Mutating a minibinder against a DUF4159 domain-containing protein

The binder covered an exposed strand of this Planctomycetota protein, a hydrophobic helical patch beside it, and a nearby arginine-rich surface. All structures and outcomes here were computed, and none was measured in the lab.

Target: MTSERDGFIPLDDLKEWKTETLGALRRTIDRRSFMRRGLSAIGGALMAGTFVRLFSGSRVLADVPPESVKVVKTGTFFFPRLKFDVLQGRAVWDVYPIADIHLRRQLKKLTNINASEEPVVVSLDDFESLRRYPFVFATDQQHFKFSEKEEKNLREFLMRGGFIYGDDCVLGHAQILFFQDFRSMMNKIYPDNPMRRVPDDHELYHCYFDFPRGLPFLQGQDIGSWATFDKKTGRILTLLTPTDLHCGWTCRFFTPELNLASLRMGINIIIYYLSH

Starting binder, 75 residues: MGFIRREEYIVELENRDGTKTYILVIVEKDEDRGEITIDTYVYDDNDRLLEKKRLKKDEQEILFDMFKAFGIDLR

The two are predicted to dock like this:
């Protein structure tokens, strides 16, 4: 139990870029067709002077020809876990880091998204950390209640366009205590816009993989996904699933077919977030 | 705008000896505070980190002008 928590790295320890991150970025360059932009003779001289001024400690840059420069824009997707306290027992927000690893690797394999393999942890007590991570994943088995500071920071996160996805890690086979409290909290934040069931024909279920019958049921309650919808745009602002998708991502607890469905549903959630 | 806007760029340089140098440029724009930070990471052809640098304000201006020549407005 405690060994599974050791798989997450505190935010402060993610300062360094890893070789794997650079490898992913290089693969992005190798796959994309570029219009290589040549520099004029004047631009070339400026470019050489720029490299010397910026990187004077690196001898490898001293003799770069102007026509040998390529620039590409890229991006890294992060899958942060929300750390929070529960009212009873031990919090398990950090359980099964292998689930997140599988999901990120499948996302990277099946799409061209540069998914970071670094485990990120954020908390509502530290709004500065949240400002860097507009997508946040939360899971637990237990009743919880955010402090006034946490609730204030969650309101600000959502108002700035942050997206939070909660999955109930299901206590026993059917108890969705986290789901119930998360829904209550979101309904308190949006009292005239309560969470509603996502219809089976919604783009969430069809944006990448096709789920003609909606949310896969692994365990918990077979009542579909629930969302807060933006009144103006119809965009999902928050998403909540009562079916233990997270445990399915481990590939340890359900049939191979259900585990695969849970991974594909996780990919749909991320693709929906990135495209809407 | 509410989040720190993060933009990532890879600059690939071909050296005269045919080896490659990669510069990862991370631009973070904090519009709430009116702040821009730019971090650069220079790697050789074997993924070895050669230099890590937080650019000073005058160095940021030089980088802005360089990227503008590529049609990229970092400001």
């Amino acid at each position: 139990m405690t060994s599974e928590r050791d798989g997450f790295i505190p935010l402060d320890d993610l300062k360094e870029w890893k070789t794997e991150t650079l490898g992913a970025l290089r693969r992005t360059i190798d796959r994309r067709s570029f219009m290589r932009r040549g520099l004029s003779a004047i631009g070339g001289a400026l470019m050489a002077g720029t490299f010397v001024r910026l990187f004077s400690g690196s001898r490898v840059l001293a003799d770069v020809p102007p026509e040998s420069v390529k620039v590409v824009k890229t991006g890294t997707f992060f899958f942060p876990r929300l750390k929070f306290d529960v009212l009873q027992g031990r919090a398990v927000w950090d359980v099964y880091p292998i689930a997140d690893i599988h999901l990120r690797r499948q996302l990277k394999k099946l799409t061209n998204i540069n998914a970071s393999e670094e485990p990120v942890v954020v908390s509502l007590d530290d709004f500065e950390s949240l400002r860097r991570y507009p997508f946040v994943f939360a899971t637990d088995q237990q009743h919880f209640k955010f402090s006034e500071k946490e609730e204030k920071n969650l309101r600000e996160f959502l108002m700035r366009g942050g997206f939070i996805y909660g999955d109930d890690c299901v206590l026993g086979h059917a108890q969705i205590l986290f789901f119930q409290d998360f829904r209550s909290m979101m309904n308190k934040i949006y009292p005239d816009n309560p969470m509603r069931r996502v219809p089976d024909d919604h783009e969430l279920y069809h944006c990448y993989f096709d789920f003609p019958r909606g949310l896969p049921f692994l365990q918990g309650q077979d009542i579909g996904s629930w969302a807060t919808f933006d009144k103006k745009t119809g965009r999902i602002l928050t998403l909540l699933t009562p079916t233990d998708l997270h445990c399915g991502w481990t590939c340890r607890f359900f049939t191979p077919e259900l585990n695969l469905a849970s991974l594909r549903m996780g990919i749909n959630i991320i693709i929906y977030y990135l495209s809407h | 705008m509410g989040f720190i806007r993060r933009e990532e760029y890879i600059v690939e340089l071909e050296n005269r000896d045919g080896t490659k140098t990669y510069i990862l440029v991370i631009v973070e724009k904090d519009e709430d505070r009116g702040e821009i930070t730019i971090d650069t990471y220079v790697y050789d052809d074997n993924d070895r980190l050669l230099e890590k640098k937080r650019l000073k304000k005058d160095e940021q201006e030089i980088l802005f002008d360089m990227f503008k020549a590529f049609g990229i407005d970092l400001r």

Each variant was built on and compared with the best design so far, called the template. Mutated positions always belong to the binder, and the residues they touched belong to the target.

1. The first variant combined F3Q, Y22Q, E59A and F70Q. F3 had nestled among the target's R131, P134, F157 and R160, while Y22 touched R26, E59 touched L54, and F70 lay against M47, V69 and V71. Computed binding went down sharply, and no reliable pose emerged. Replacing aromatic rings with polar glutamines probably cost hydrophobic contact, though no single mutation could be blamed.

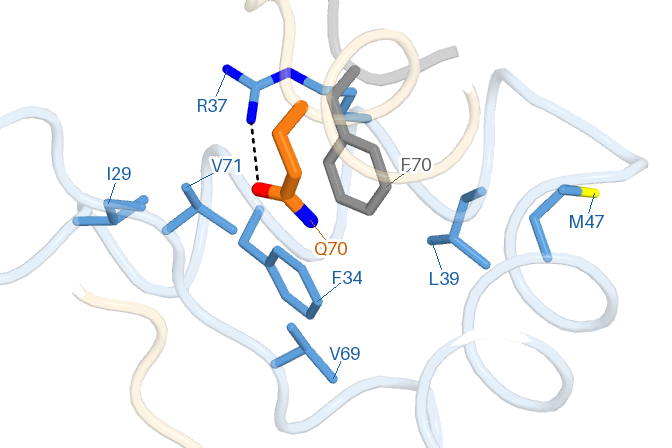
F70Q near target M47, V69 and V71, with the old side chain gray, the new one orange and target residues blue. In every panel, a dashed line is a polar contact in that particular model; a bond that most other predictions lack is treated as absent in the text.

2. Next came G2R, I4F, L13I and E59D. The backbones of G2 and I4 had hydrogen-bonded to target R160 and R131 respectively, L13 touched F51 and V69, and E59 touched L54. The set was predicted to weaken binding severely. With no dependable pose, causes were guesswork, but an added arginine and a bulkier ring may have suited the positively charged surface poorly.

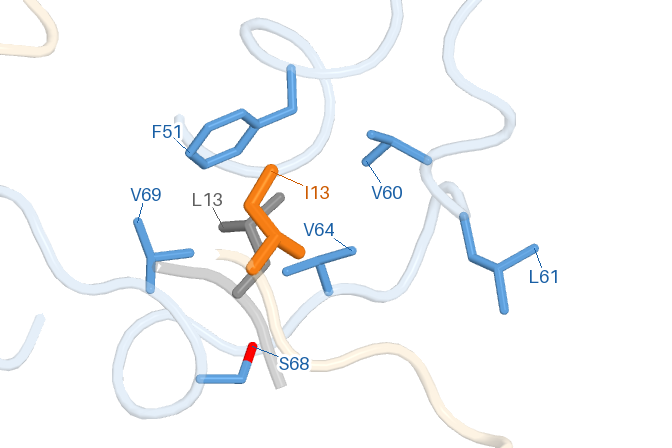
L13I beside target F51 and V69.

3. I26V, F67L and F70W changed a residue without steady target contact and two phenylalanines, both touching target V71, with F70 also reaching M47 and V69. The modelled interaction stayed about the same, and the template was kept. L67 made no lasting contact, while W70 held V69 and V71 but not M47. This region apparently accepted some exchange among hydrophobic side chains.

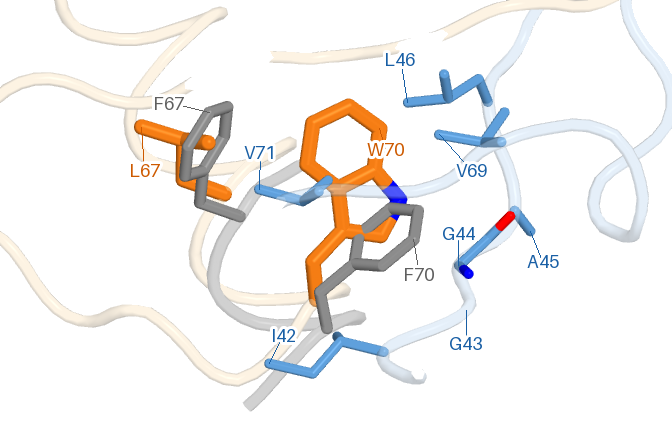
F70W and F67L with target V69 and V71.

4. This variant carried E8A, D32F, N46F and F67L. E8 had hydrogen-bonded to target T74 and T76, D32 formed salt bridges with R131 and R160, N46 had no steady partner, and F67 touched V71. Computed binding fell steeply, leaving no trustworthy pose. Since F67L had been tolerated in variant 3, the lost polar contacts of E8 and D32 were likelier suspects.

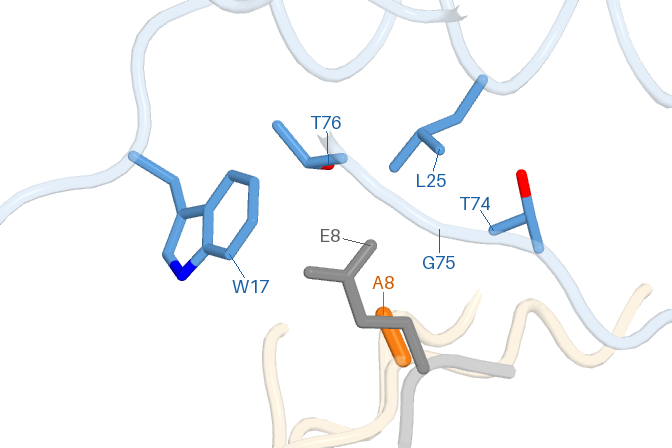
E8A overlaid on the template's pose, near target T74, G75 and T76.

5. F3I, N15A and E51L went in together. F3 had occupied the pocket around target P134 and F157, N15 only grazed V64, and E51 brushed F55, G57 and S58. The modelled interaction got much weaker, and the binder could not be placed with confidence. F3 had the most contact to lose, and a branched isoleucine might not have filled the space of a flat ring.

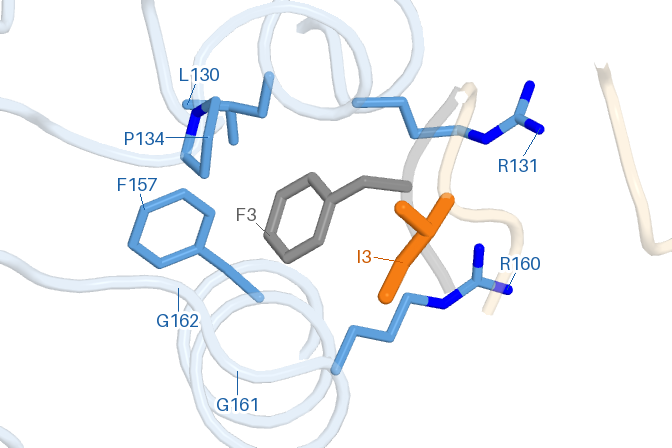
F3I overlaid on the template's pose, among target R131, P134, F157 and R160.

6. I10E was tested alone. I10 had paired its backbone with target V72 and rested its side chain against L25. The mutation was predicted to weaken binding drastically, and gave no credible pose. Glutamate can make the same backbone bonds, so the likely problem was a charge placed against a hydrophobic surface.

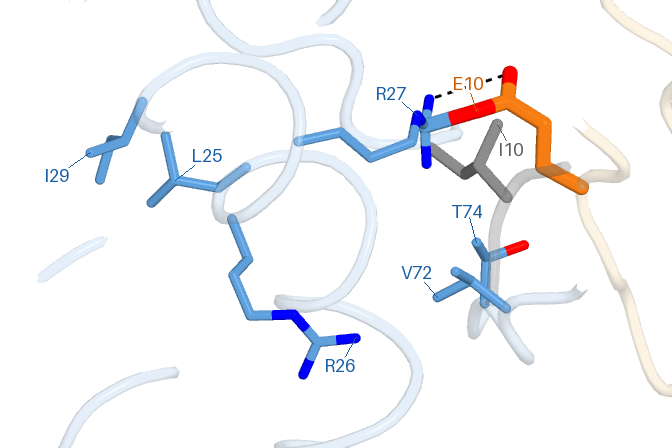
I10E near target L25, I29 and V72.

7. N15W replaced an asparagine at the end of the binder's first strand that had only grazed target V64. Computed binding went up, and this variant became the template. W15 lay against target R59, P65 and P66, and binder I10 and I72 gained contacts with T28 and M35. The broad indole ring probably covered a proline-rich surface that asparagine was too small to use.

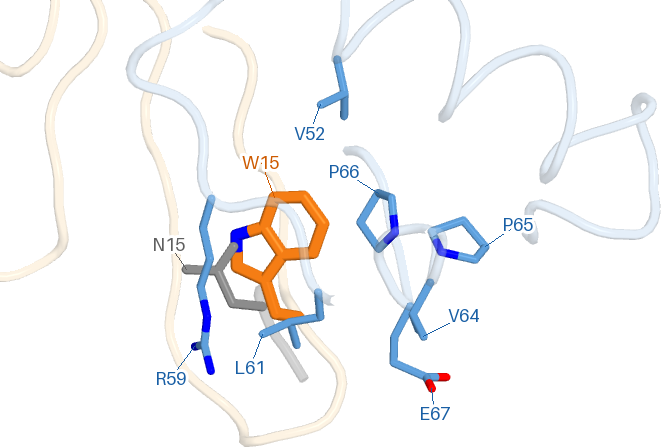
N15W with target R59, V64, P65 and P66.

8. R33Q, D47E, E51Q and F70R followed. R33 had a salt bridge to target E128, D47 touched L22, E51 hydrogen-bonded to the G57 backbone, and F70 contacted M35, R37, V69 and V71. The modelled interaction got far weaker. Q33 lost the bridge and R70 kept only the valines, although E47 gained a bridge to R26 and Q51 touched S58. Burying a charge at binder position 70 plausibly contributed.

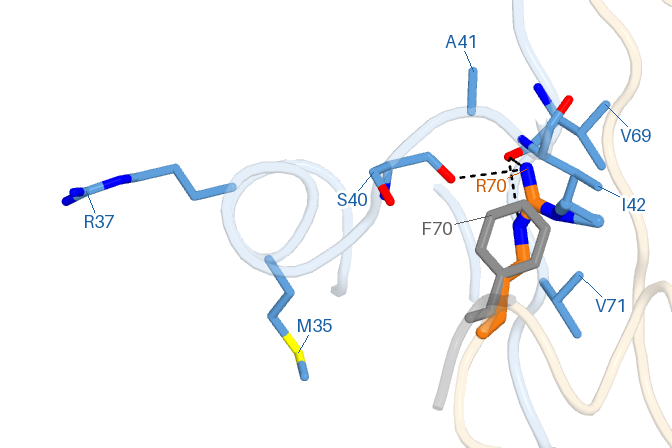
F70R near target M35, R37, V69 and V71.

9. The next set was F3Y, Y22H and D45S. F3 had sat in its pocket by target P134, Y22 touched L22, R26 and I29, and D45 formed a salt bridge with R26. Computed binding dropped heavily, with no convincing pose. The pocket may have lacked room for a hydroxyl, but disturbing both binder contacts with R26 was another possible explanation.

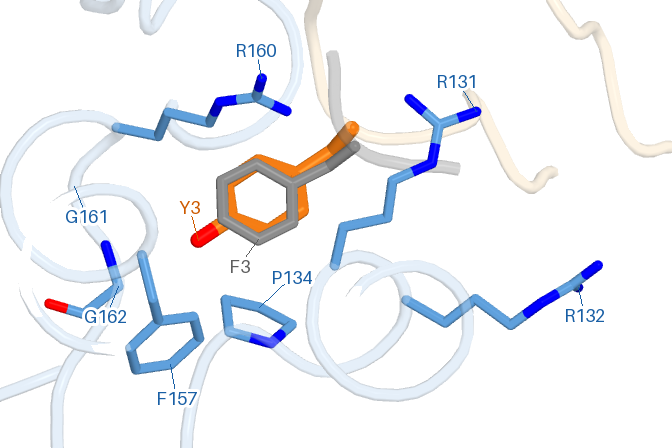
F3Y among target R131, P134, F157 and R160.

10. G2E, V11Q, T40M and D47N were made at once. The G2 backbone had bonded to target R131 and R160, while V11 touched F51, T40 touched F55 and D47 touched L22. Together they were predicted to weaken binding greatly. The binder shifted: E2 bridged to target R160, Q11 moved to M47, M40 spread over F51, L54 and F55, and N47 reached L11. Binder I10 lost L25, T28 and I29, which may have outweighed those gains.

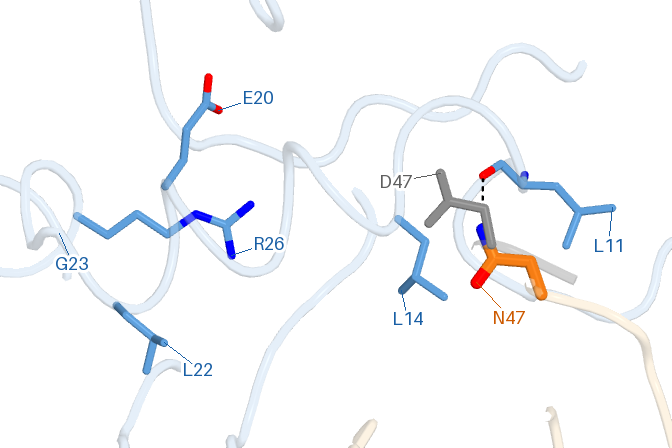
D47N near target L11, L22 and R26.

11. Here the mutations were E14T, L24K, D45E and A69E. E14 had paired its backbone with target E67 and S68, L24 touched L25, D45 bridged to R26, and the A69 backbone bonded to R37. The modelled interaction got stronger, so all four were carried forward. T14 added a hydrogen bond to S68 and E69 touched F34 and L39, while K24 and E45 had no steady partners. Threonine suits strands and removed a negative charge near target E67, but its share of the gain was not isolated.

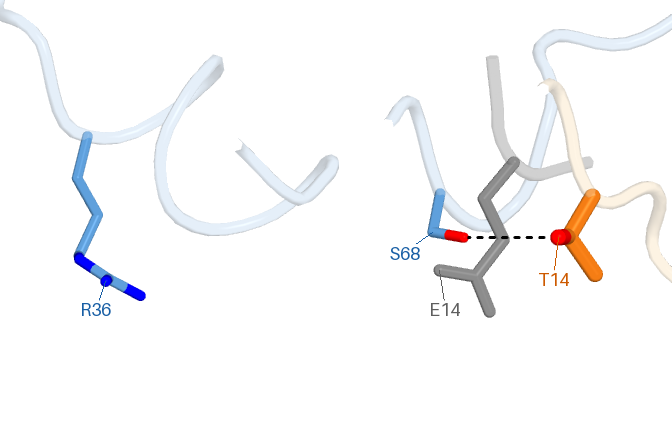
E14T with target R36 and S68.

12. R16K, M66I and G71E came next. R16 had brushed target E67, M66 touched M47 and F51, and G71 grazed R27 and R37. The trio was predicted to strengthen binding and became the template. K16 settled against E67, I66 added T50, and E71 made no steady contact. Binder F3 and R6 also gained target Y133. Isoleucine may have fitted the helical patch more snugly, though the credit belonged to the set.

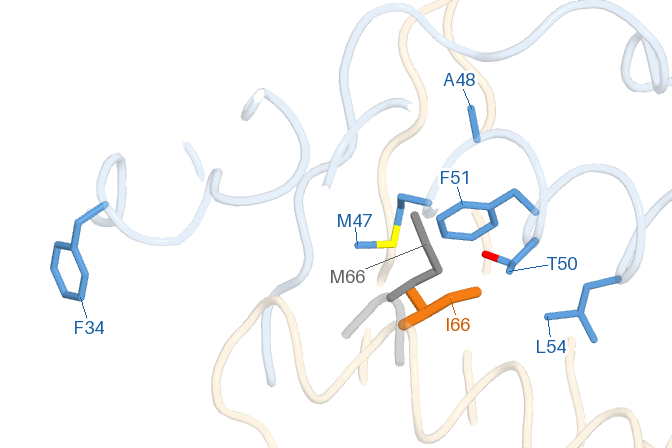
M66I against target M47, T50 and F51.

13. This variant held M1Q, E8L, L50M and E71S. M1 had touched target R160 and E8 hydrogen-bonded to T74, G75 and S116, whereas L50 and E71 had no steady partners. Computed binding went down a long way, and the pose became unreliable. Like alanine in variant 4, leucine could not make E8's side-chain hydrogen bonds, a possible common cause.

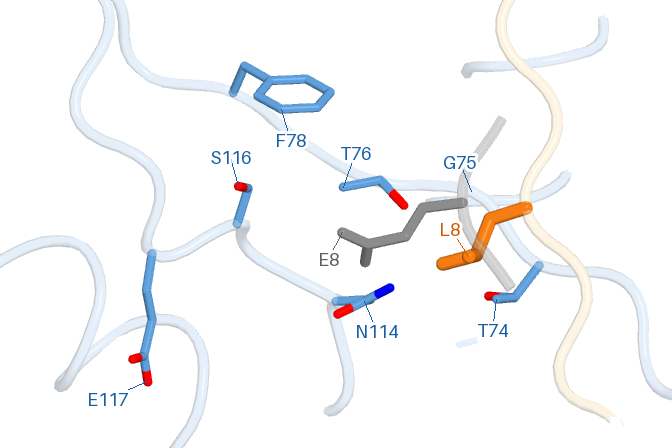
E8L near target T74, G75, F78 and S116.

14. Y41K changed a residue in the binder's third strand that had no steady target contact. The modelled interaction became much weaker. K41 made no contact either, but the binder shifted, and its F3 and R6 lost target Y133. The tyrosine may have supported the binder's own fold, which the interface contacts could not confirm.

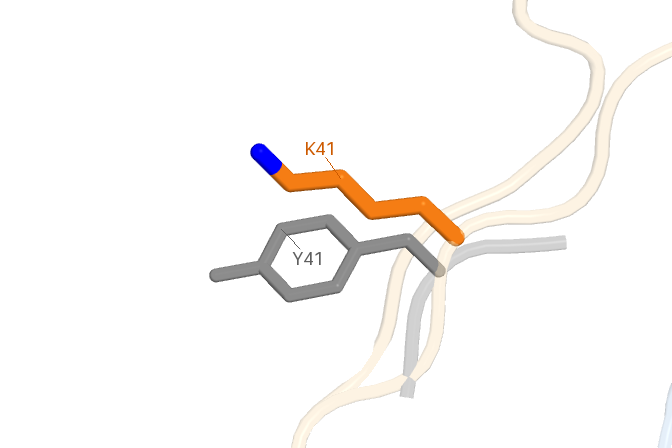
Y41K, with no target residue close enough to draw.

15. L63I swapped a helix leucine touching target L54 for its isomer. Computed binding went down. I63 still touched L54, but binder F3 and R6 lost target Y133, while E8 and Y9 gained T76 and V71. Isoleucine branches closer to the backbone and may have nudged the helix, although the local contact offered no explanation.

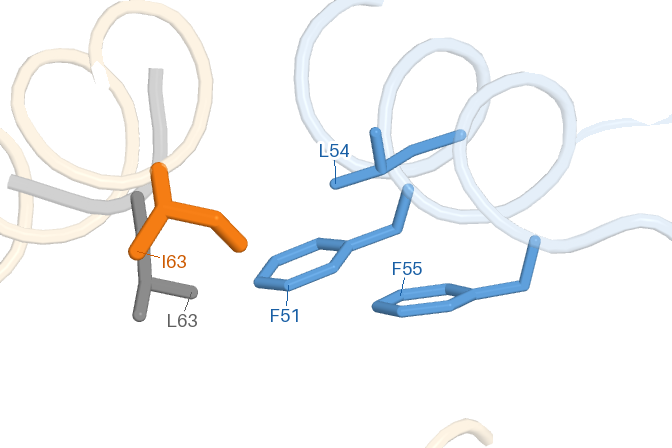
L63I beside target F51, L54 and F55.

16. T37I altered another third-strand residue without a steady target partner. It was predicted to weaken binding substantially. I37 also stayed off the target, while binder E8 lost a backbone bond to T74 and Y9 lost V72. The effect was presumably indirect, and the contacts did not reveal its cause.

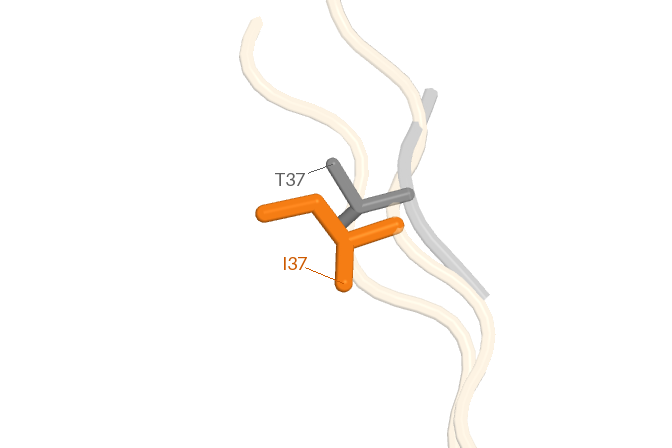
T37I, with no target residue near enough to show.

17. R5K exchanged one positive side chain for another where there had been no steady target contact. Computed binding was essentially unchanged, so the template stayed. K5 likewise found no partner, and binder D32 gained a salt bridge to target R160. A conservative swap away from the contacts probably had little to disturb.

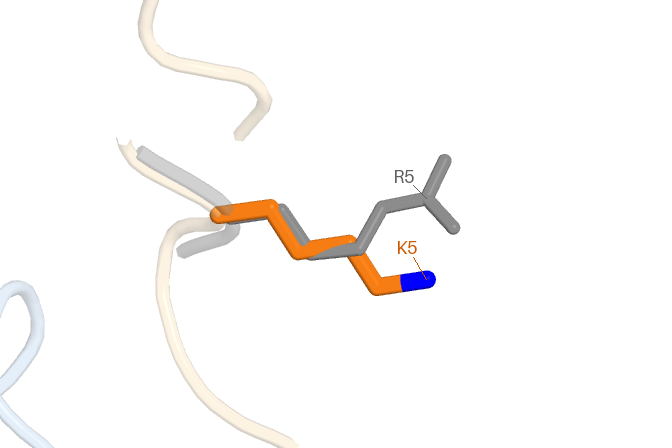
R5K, with no target residue in drawing range.

The best design was variant 12, carrying E14T, N15W, R16K, L24K, D45E, M66I, A69E and G71E. Its interface was modelled confidently, and its predicted binding was far stronger than the starting binder's.

Final binder: MGFIRREEYIVELTWKDGTKTYIKVIVEKDEDRGEITIDTYVYDENDRLLEKKRLKKDEQEILFDIFKEFEIDLR

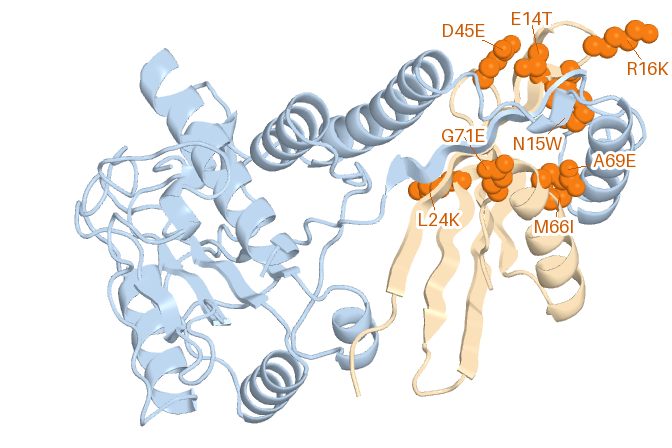
The final complex, with the target pale blue, the binder pale orange and side chains that differ from the start as orange spheres.

For this target, the predictions favored a binder strand, positions 8 to 14, paired backbone to backbone with target E67 to G75. Along it they favored a hydrophobic residue at 10 and a large aromatic at 15 against target P65 and P66, both supported by single mutations. Hydrogen-bonding glutamate at 8 and threonine at 14 also seemed suitable, though neither was tested alone.

The modelled interface also relied on binder F3 in the pocket by target P134 and F157, with acidic E28 and D30 facing R132 and R131. Hydrophobic binder L63, I66 and F70 covered the patch formed by target M47, F51, L54, V69 and V71, with leucine preferred to isoleucine at 63.

The predictions argued against a charge at binder position 10 and, less directly, against replacing F3 or E8 or making position 70 polar. They also favored keeping binder T37 and Y41, which mattered despite having no steady contact with the target.